User: How can a binder grip a surface where small nonpolar side chains and exposed backbone lie among charged groups? The site is on the MOSC domain-containing protein YiiM from Armatimonas, and the binder is a helical miniprotein of 83 residues.

Target sequence: MIRTIHVAATSWAPMESVTSARLLKDSGIAGDRETENITLIEAEVVDTEGFAPGESRRNITVTGVALNPLVGKRFRVGGVLCEGTELCQPCAKLEAHTQRPGLARRLVNQAGIRARVLEEGEIHVGDTITEETGE

Starting binder: SDEDENARVQRFIDREGYRLRRLNQAAVRSGNRRYNEEMKMLLAEFGHTEVAFLNDPSLRNEARREVRRIMRAARRVRRRYVR

Backbone model:
């Protein structure tokens, strides 16, 4: 389930919370600085690390789903078809500037995923995340 | 200047970090647990090296050497597991 959605208009802008957003085919999330993919992270990671809202700098924070197994697989974010492409890695710059010693080491392979948007559509806080059943 | 050299080292770290993440992605896609674990350790070492440099840029030569060592190790790991 989607807990939060965040976007940043530029690379150095604060992440802004939204309740709904448009996912753009072969791009990302409308209004976001990234134009090739969307990013997702488990809310459980955000909570354990104590990230402030948007501090993870991921677009979509989700509860109740493991994201890493979705790399290489198709899944729906609400009604929008996506495909997981790679694991996100923690930002060393975030660790250094926020004085969170060990953050980058703790979150290796645990900092969310990137996904390609395969179909345009709108998503909302509260939408479900479902793996596409198929071969 | 020291600022110019620090910027060059940061660009080097950024470039090698991208390459290391691509190598790690291949390990993740392989499903091989030992391959994954060895690459995870190298990513952790890389992150530690970058943080140390960001906190103390006078360590730029040590950071450059350590990144080079990590990348050599990553290529050896890849050769061990990829055919």
């Amino acid at each position: 389930m989607i807990r939060t959605i965040h976007v940043a208009a530029t690379s150095w802008a604060p992440m802004e919370s939204v309740t709904s957003a448009r996912l753009l085919k072969d791009s990302g999330i409308a209004g976001d600085r990234e134009t090739e993919n969307i990013t997702l992270i488990e809310a459980e990671v955000v909570d354990t690390e104590g990230f402030a809202p948007g501090e993870s700098r991921r677009n979509i924070t989700v509860t109740g789903v493991a994201l890493n197994p979705l790399v290489g697989k198709r899944f729906r974010v609400g009604g929008v078809l996506c495909e997981g492409t790679e694991l996100c890695q923690p930002c060393a710059k975030l660790e250094a500037h926020t004085q969170r010693p060990g953050l980058a080491r703790r979150l290796v392979n645990q900092a969310g995923i990137r996904a390609r948007v395969l179909e345009e559509g709108e998503i909302h806080v509260g939408d479900t995340i479902t793996e596409e059943t198929g071969e | 200047s020291d600022e110019d050299e620090n910027a060059r080292v940061q660009r080097f770290i950024d470039r090698e970090g991208y390459r290391l993440r691509r190598l790690n992605q291949a390990a993740v896609r392989s499903g091989n647990r030992r391959y994954n674990e060895e690459m995870k350790m190298l990513l952790a070492e890389f992150g530690h090296t970058e943080v140390a440099f960001l906190n103390d840029p006078s360590l730029r030569n040590e950071a450059r050497r350590e990144v080079r060592r990590i990348m050599r190790a990553a290529r050896r790991v890849r050769r061990r597991y990829v055919r």

Reply: It has to cover the nonpolar surface while giving partners to the polar groups it shields from water. Here the binder's first helix runs past target Glu86, Leu87 and Gln89, and its second past target Ala92, Lys93, Arg105 and Val108. None of these binders has been made or assayed, so all structures and outcomes are predictions. Each candidate is compared with the parent sequence, the best design up to that point.

User: What comes of swapping glutamine 10 to methionine and valine 51 to lysine?

Reply: Computed binding goes down sharply. In the parent sequence, Val51 rests against target Ala92 and Glu95, while Gln10 only grazes target Lys93. The candidate has no reliable placement. A charge may fit poorly in valine's niche, but neither swap is seen alone.

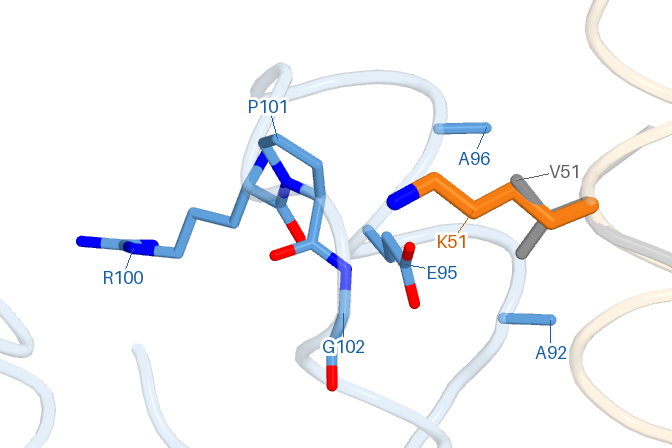
Valine 51 to lysine, laid onto the parent pose near target Ala92, Glu95 and Ala96, with the old side chain gray, the new one orange and target residues blue. Throughout, dashed lines are the polar contacts of just the one model drawn; a bond that most other predictions lack is treated as absent in the text.

User: And lysine 40 to glutamine with glutamate 50 to valine?

Reply: This candidate is far inferior by the score. Binder Lys40 normally leans on target Val108, and binder Glu50 covers target Ala92 while forming a salt bridge with Lys93. Losing that charge pair may matter, though the new pose is too uncertain to tell.

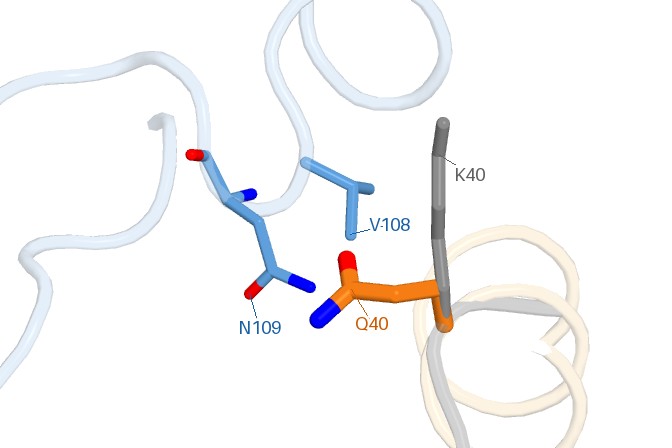
Lysine 40 to glutamine, overlaid on the parent pose beside target Val108 and Asn109.

User: What does glycine 47 to leucine do?

Reply: Computed binding goes up greatly. Glycine, in the second helix, hardly reaches target Ala92 and Ala104. Leucine settles against target Pro90 and Ala104, and binder Leu43 gains a contact with target Gln89. Leucine probably fills a nonpolar gap and may also steady the helix. This candidate becomes the parent sequence.

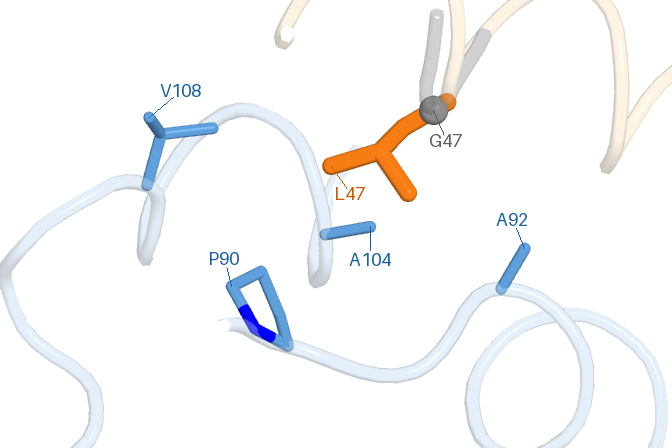
Glycine 47 to leucine among target Pro90, Ala92, Ala104 and Val108.

User: How about glutamate 50 to methionine?

Reply: The swap is predicted to be strongly deleterious. Methionine keeps the contact with target Ala92 but cannot form the salt bridge to Lys93, which suggests that nonpolar contact is no substitute for the carboxylate.

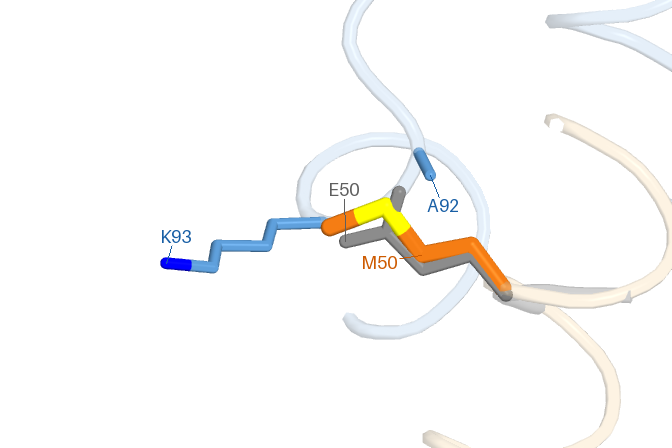
Glutamate 50 to methionine beside target Ala92 and Lys93.

User: What about asparagine 36 to alanine with aspartate 56 to asparagine?

Reply: The pair is predicted to be neutral, so the parent sequence stays. Binder position 36 gives up a faint contact with target Asn109, and position 56, in a loop, has no lasting contact either way. Binder Ala44 also loses touch with target Arg105, at no evident net cost.

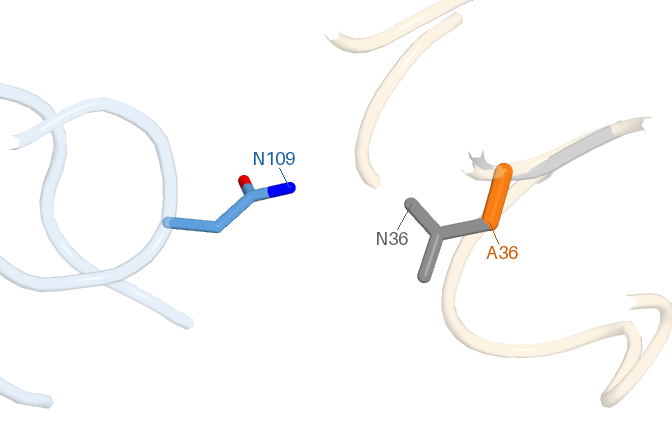
Asparagine 36 to alanine near target Asn109.

User: And leucine 47 to tryptophan with glutamate 50 to glutamine?

Reply: Computed binding goes down steeply, and no dependable pose emerges. Tryptophan may be too bulky for leucine's space by target Pro90 and Ala104, while glutamine lacks the charge that pairs with target Lys93. Either could be responsible.

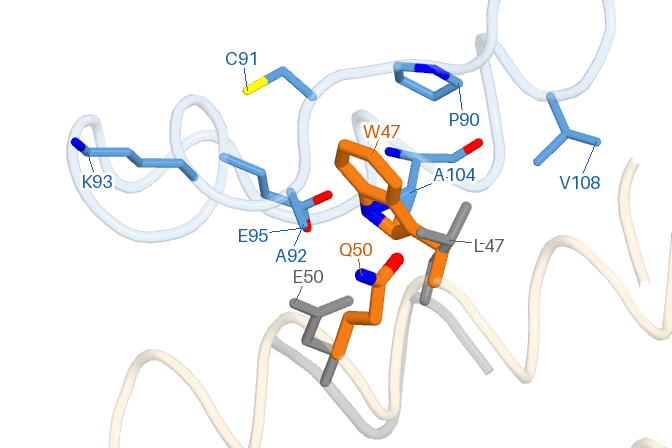
Leucine 47 to tryptophan and glutamate 50 to glutamine, with target Pro90, Ala92, Lys93 and Ala104.

User: How does glutamate 50 to methionine fare alongside valine 51 to tyrosine?

Reply: It is far inferior by the score, with no trustworthy placement. Both original residues touch target Ala92. The methionine swap is already very costly alone, so this says little about whether a tyrosine ring fits.

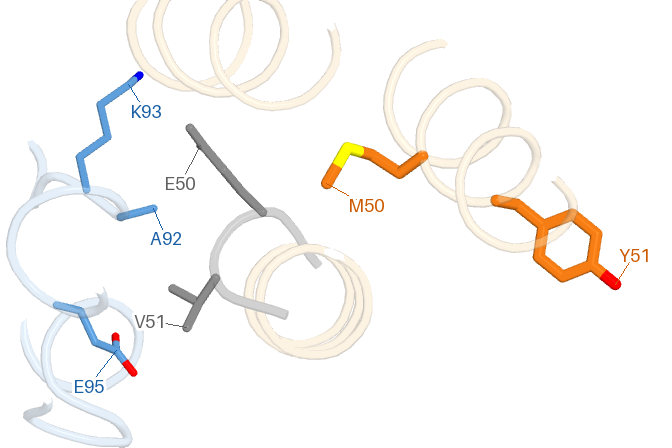
Valine 51 to tyrosine and glutamate 50 to methionine, laid onto the parent pose by target Ala92, Lys93 and Glu95.

User: What happens with leucine 43 to isoleucine?

Reply: Computed binding goes down. Leucine spans target Gln89 and Val108, whereas isoleucine touches only Val108. The two are equal in size, so moving the branch closer to the backbone seems to cost useful reach.

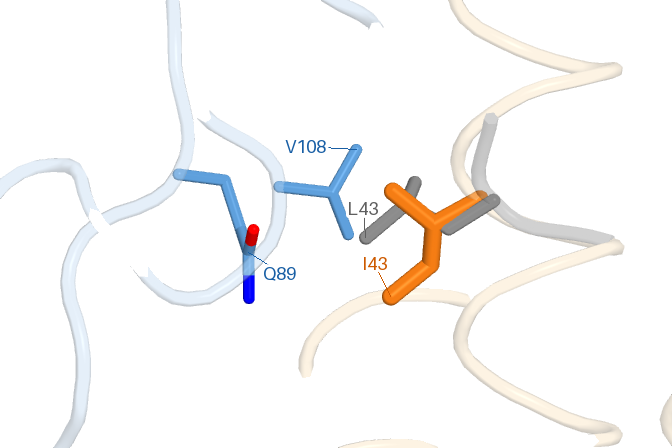
Leucine 43 to isoleucine with target Gln89 and Val108.

User: And leucine 47 to isoleucine?

Reply: This swap is predicted to be deleterious. Isoleucine retains target Pro90 and Ala104 and adds Ala92, while binder Arg29 gains a hydrogen bond to the backbone of target Thr85. These contacts do not explain the decline. Branching at the beta carbon, the first of the side chain, may suit the helix less well.

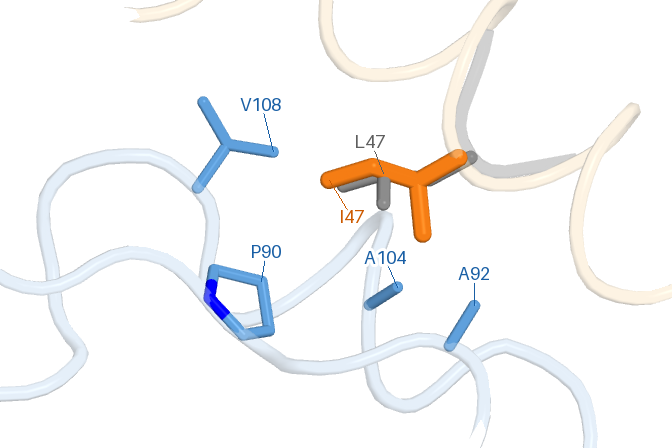
Leucine 47 to isoleucine among target Pro90, Ala92, Ala104 and Val108.

User: What of arginine 21 to tryptophan with histidine 48 to tyrosine?

Reply: By the score, the candidate is greatly inferior. In the parent sequence, Arg21 lies along target Gln89 and hydrogen-bonds to the backbone of Pro90, and binder His48 hydrogen-bonds to target Arg105. Larger rings might disrupt either arrangement, but the candidate's pose is unresolved.

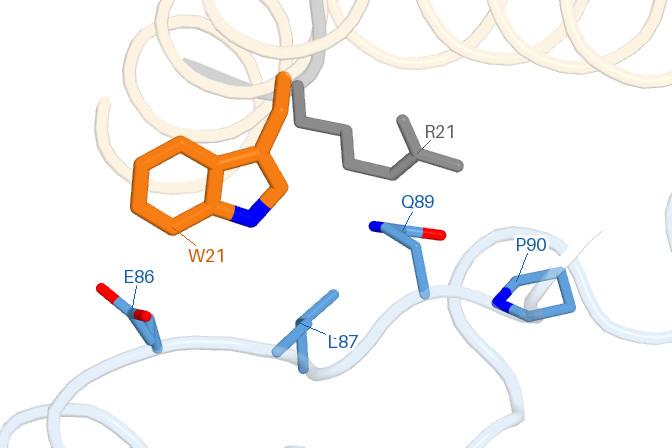
Arginine 21 to tryptophan near target Glu86, Leu87, Gln89 and Pro90.

User: What does leucine 54 to alanine do?

Reply: Computed binding goes down a long way. Leucine covers target Ala92, Lys93 and Ala96, while alanine merely brushes Ala96. A methyl group appears too short to shield this face of the target helix.

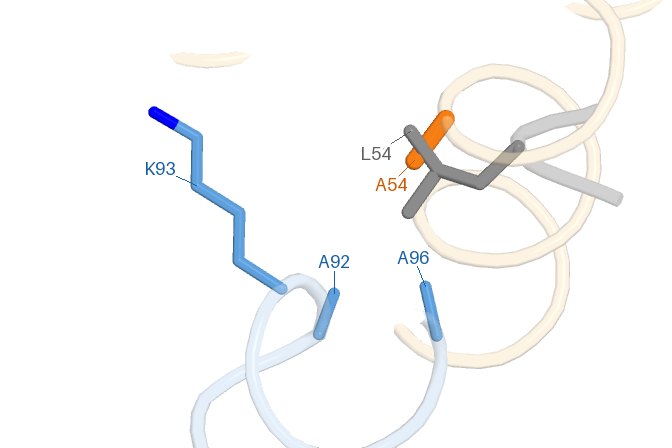
Leucine 54 to alanine facing target Ala92, Lys93 and Ala96.

User: And glutamine 25 to histidine with alanine 44 to tryptophan?

Reply: Together they are predicted to be highly deleterious, leaving no credible pose. Binder Gln25 touches target Glu86 and hydrogen-bonds to the backbone of Leu87, while binder Ala44 sits against target Arg105. Histidine may miss that bond, or tryptophan may crowd the interface.

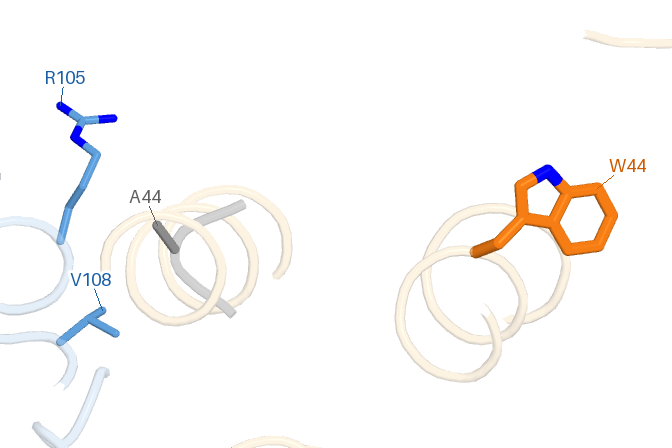
Alanine 44 to tryptophan, overlaid on the parent pose near target Arg105 and Val108.

User: How about leucine 47 to valine?

Reply: It is far inferior by the score. Valine still meets target Ala104 but loses Pro90. It is beta-branched like isoleucine and also shorter, which plausibly explains the larger penalty.

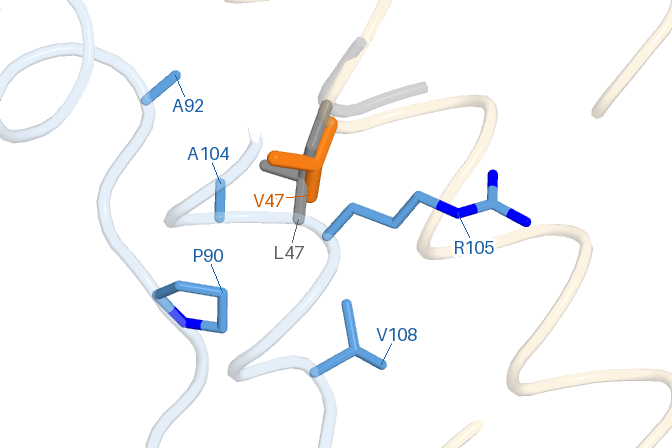
Leucine 47 to valine with target Pro90, Ala92 and Ala104.

User: What follows from asparagine 24 to threonine?

Reply: Computed binding goes down heavily. Asparagine, in the first helix, hydrogen-bonds to target Asn109, and with threonine the binder cannot be placed reliably. The swap changes both hydrogen bonding and branching, so this candidate alone leaves the cause open.

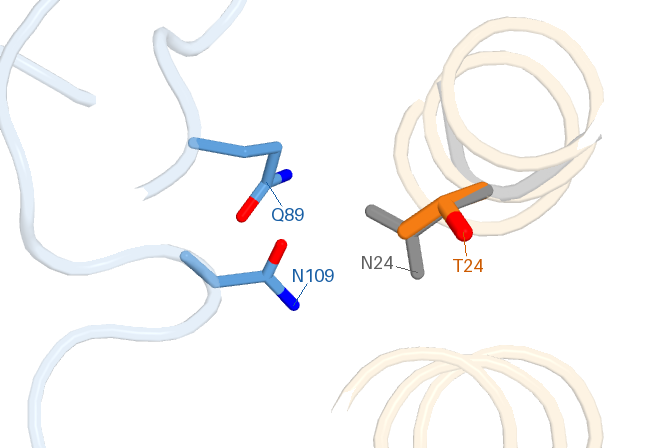
Asparagine 24 to threonine near target Gln89 and Asn109.

User: And asparagine 55 to arginine?

Reply: The swap is predicted to be beneficial and joins the parent sequence. Asparagine scarcely meets target Ala96, whereas arginine lies against it and hydrogen-bonds to the backbone of target Glu95. Binder Val51 also gains contact with Ala96. The longer side chain probably brings its donors within reach of carbonyls exposed at the end of the target helix.

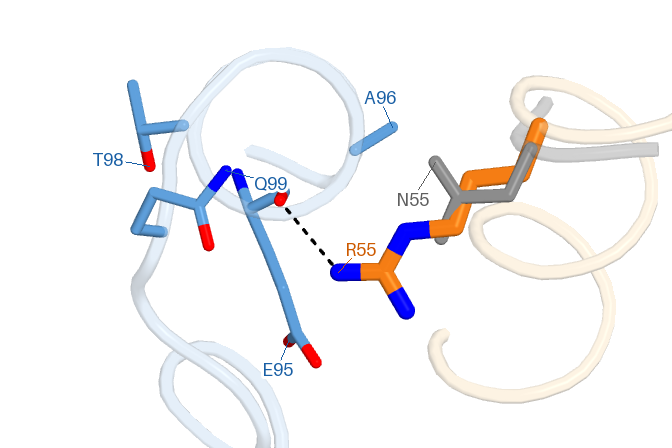
Asparagine 55 to arginine with target Glu95, Ala96, Thr98 and Gln99.

User: What about asparagine 24 to valine with asparagine 36 to leucine?

Reply: This candidate is markedly inferior by the score, and its placement is uncertain. In the current parent sequence both asparagines hydrogen-bond to target Asn109, which neither new side chain can do. Valine also shares threonine's beta branch, though its effect is not isolated.

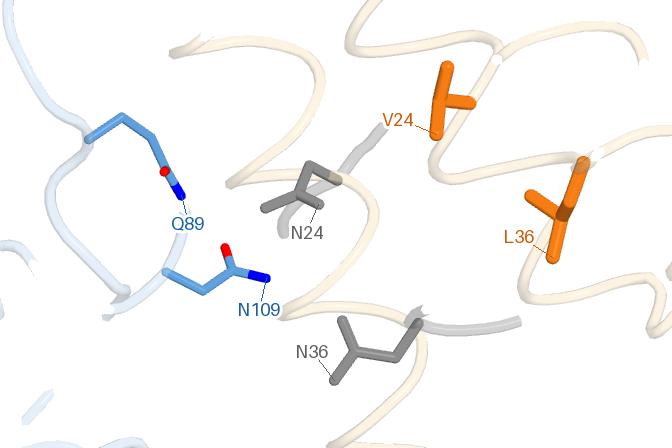
Asparagine 24 to valine and asparagine 36 to leucine, laid onto the parent pose by target Gln89 and Asn109.

User: How do methionine 41 to glutamate and histidine 48 to glutamate fare?

Reply: Computed binding goes up, and both swaps are carried forward. In the parent sequence, Met41 has no stable contact and His48 now only skims target Arg105. Both glutamates form salt bridges with that arginine, whose broad guanidinium group can engage two carboxylates. Charge pairing likely explains the gain, but the share of each swap is unknown.

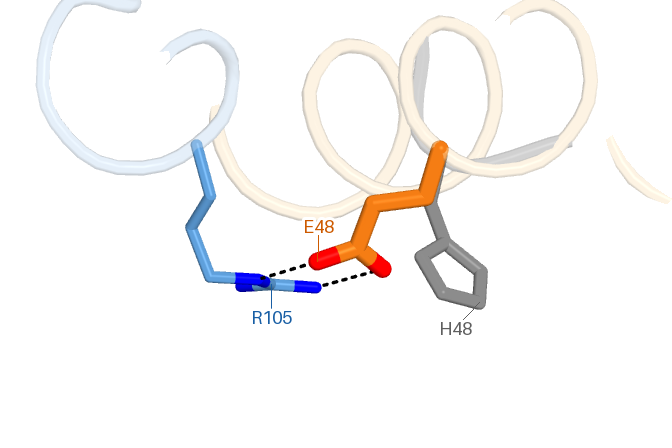
Histidine 48 to glutamate beside target Arg105.

User: And asparagine 24 to leucine?

Reply: Computed binding is about unchanged, so the parent sequence keeps asparagine. Leucine trades the hydrogen bond to target Asn109 for contact with Gln89. Binder Arg21 gains a hydrogen bond to the target backbone at Pro90, while binder Gln25 loses its own at Leu87. The Asn109 bond thus looks replaceable, and beta branching better accounts for the threonine and valine results.

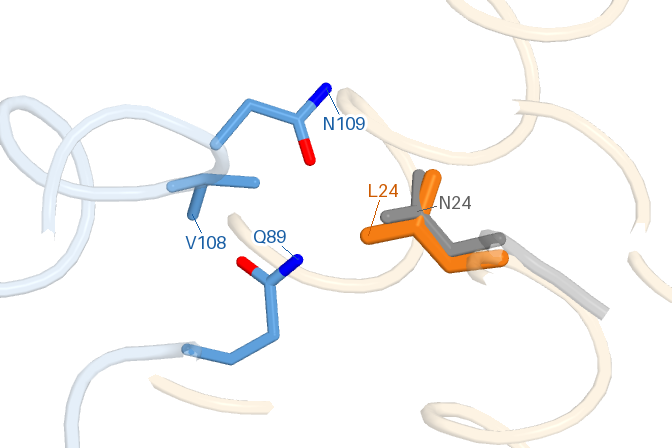
Asparagine 24 to leucine among target Gln89, Val108 and Asn109.

User: What about leucine 43 to asparagine with glutamate 48 to aspartate?

Reply: The pair is predicted to be deleterious. Asparagine keeps target Val108 but loses Gln89. Aspartate preserves the salt bridge to target Arg105, and binder Arg29 gains a hydrogen bond to the backbone of target Thr85. The lost contact echoes isoleucine at position 43, although the shorter acid may contribute too.

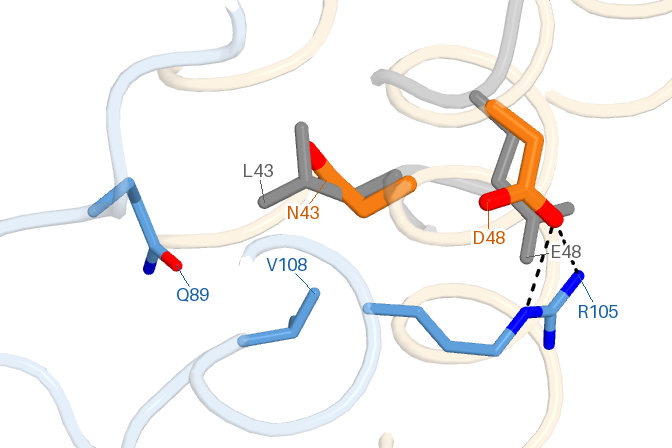
Leucine 43 to asparagine and glutamate 48 to aspartate, with target Gln89, Arg105 and Val108.

User: Which design stands highest overall?

Reply: The one combining glycine 47 to leucine, asparagine 55 to arginine, methionine 41 to glutamate and histidine 48 to glutamate. It is far superior to the start by the score, and its interface is predicted with confidence.

Final binder: SDEDENARVQRFIDREGYRLRRLNQAAVRSGNRRYNEEMKELLAEFLETEVAFLRDPSLRNEARREVRRIMRAARRVRRRYVR

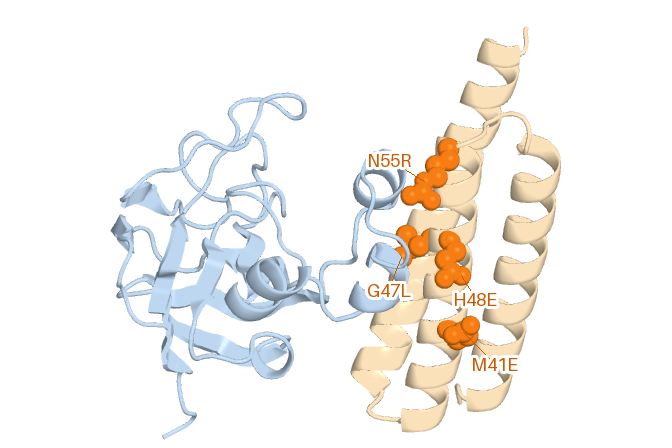
The whole final complex, with the target pale blue, the binder pale orange and side chains that differ from the start as orange spheres.

User: So what does this target want from a binder?

Reply: The predictions favor a row of leucines on the binder's second helix: Leu43 across target Gln89 and Val108, Leu47 against target Pro90 and Ala104, and Leu54 over target Ala92, Lys93 and Ala96.

Around that row they favor glutamates at binder positions 41 and 48 facing target Arg105, and arginine at 55, which in the final model hydrogen-bonds to the target backbone at Glu95, Ala96 and Thr98. Glutamate is also preferred at binder position 50, although its salt bridge to target Lys93 does not show in the final model. Binder position 24 accepts asparagine or leucine. Binder Arg21, Gln25, Lys40, Ala44 and Val51 make contacts too, but they change only in paired swaps, so their individual needs remain unsettled.

In the binder, the predictions argue against shrinking Leu47 or Leu54, removing the charge at position 50, and placing beta-branched side chains at 24, 43 or 47. Large aromatic rings at the interface also look risky, though that evidence comes entirely from paired swaps.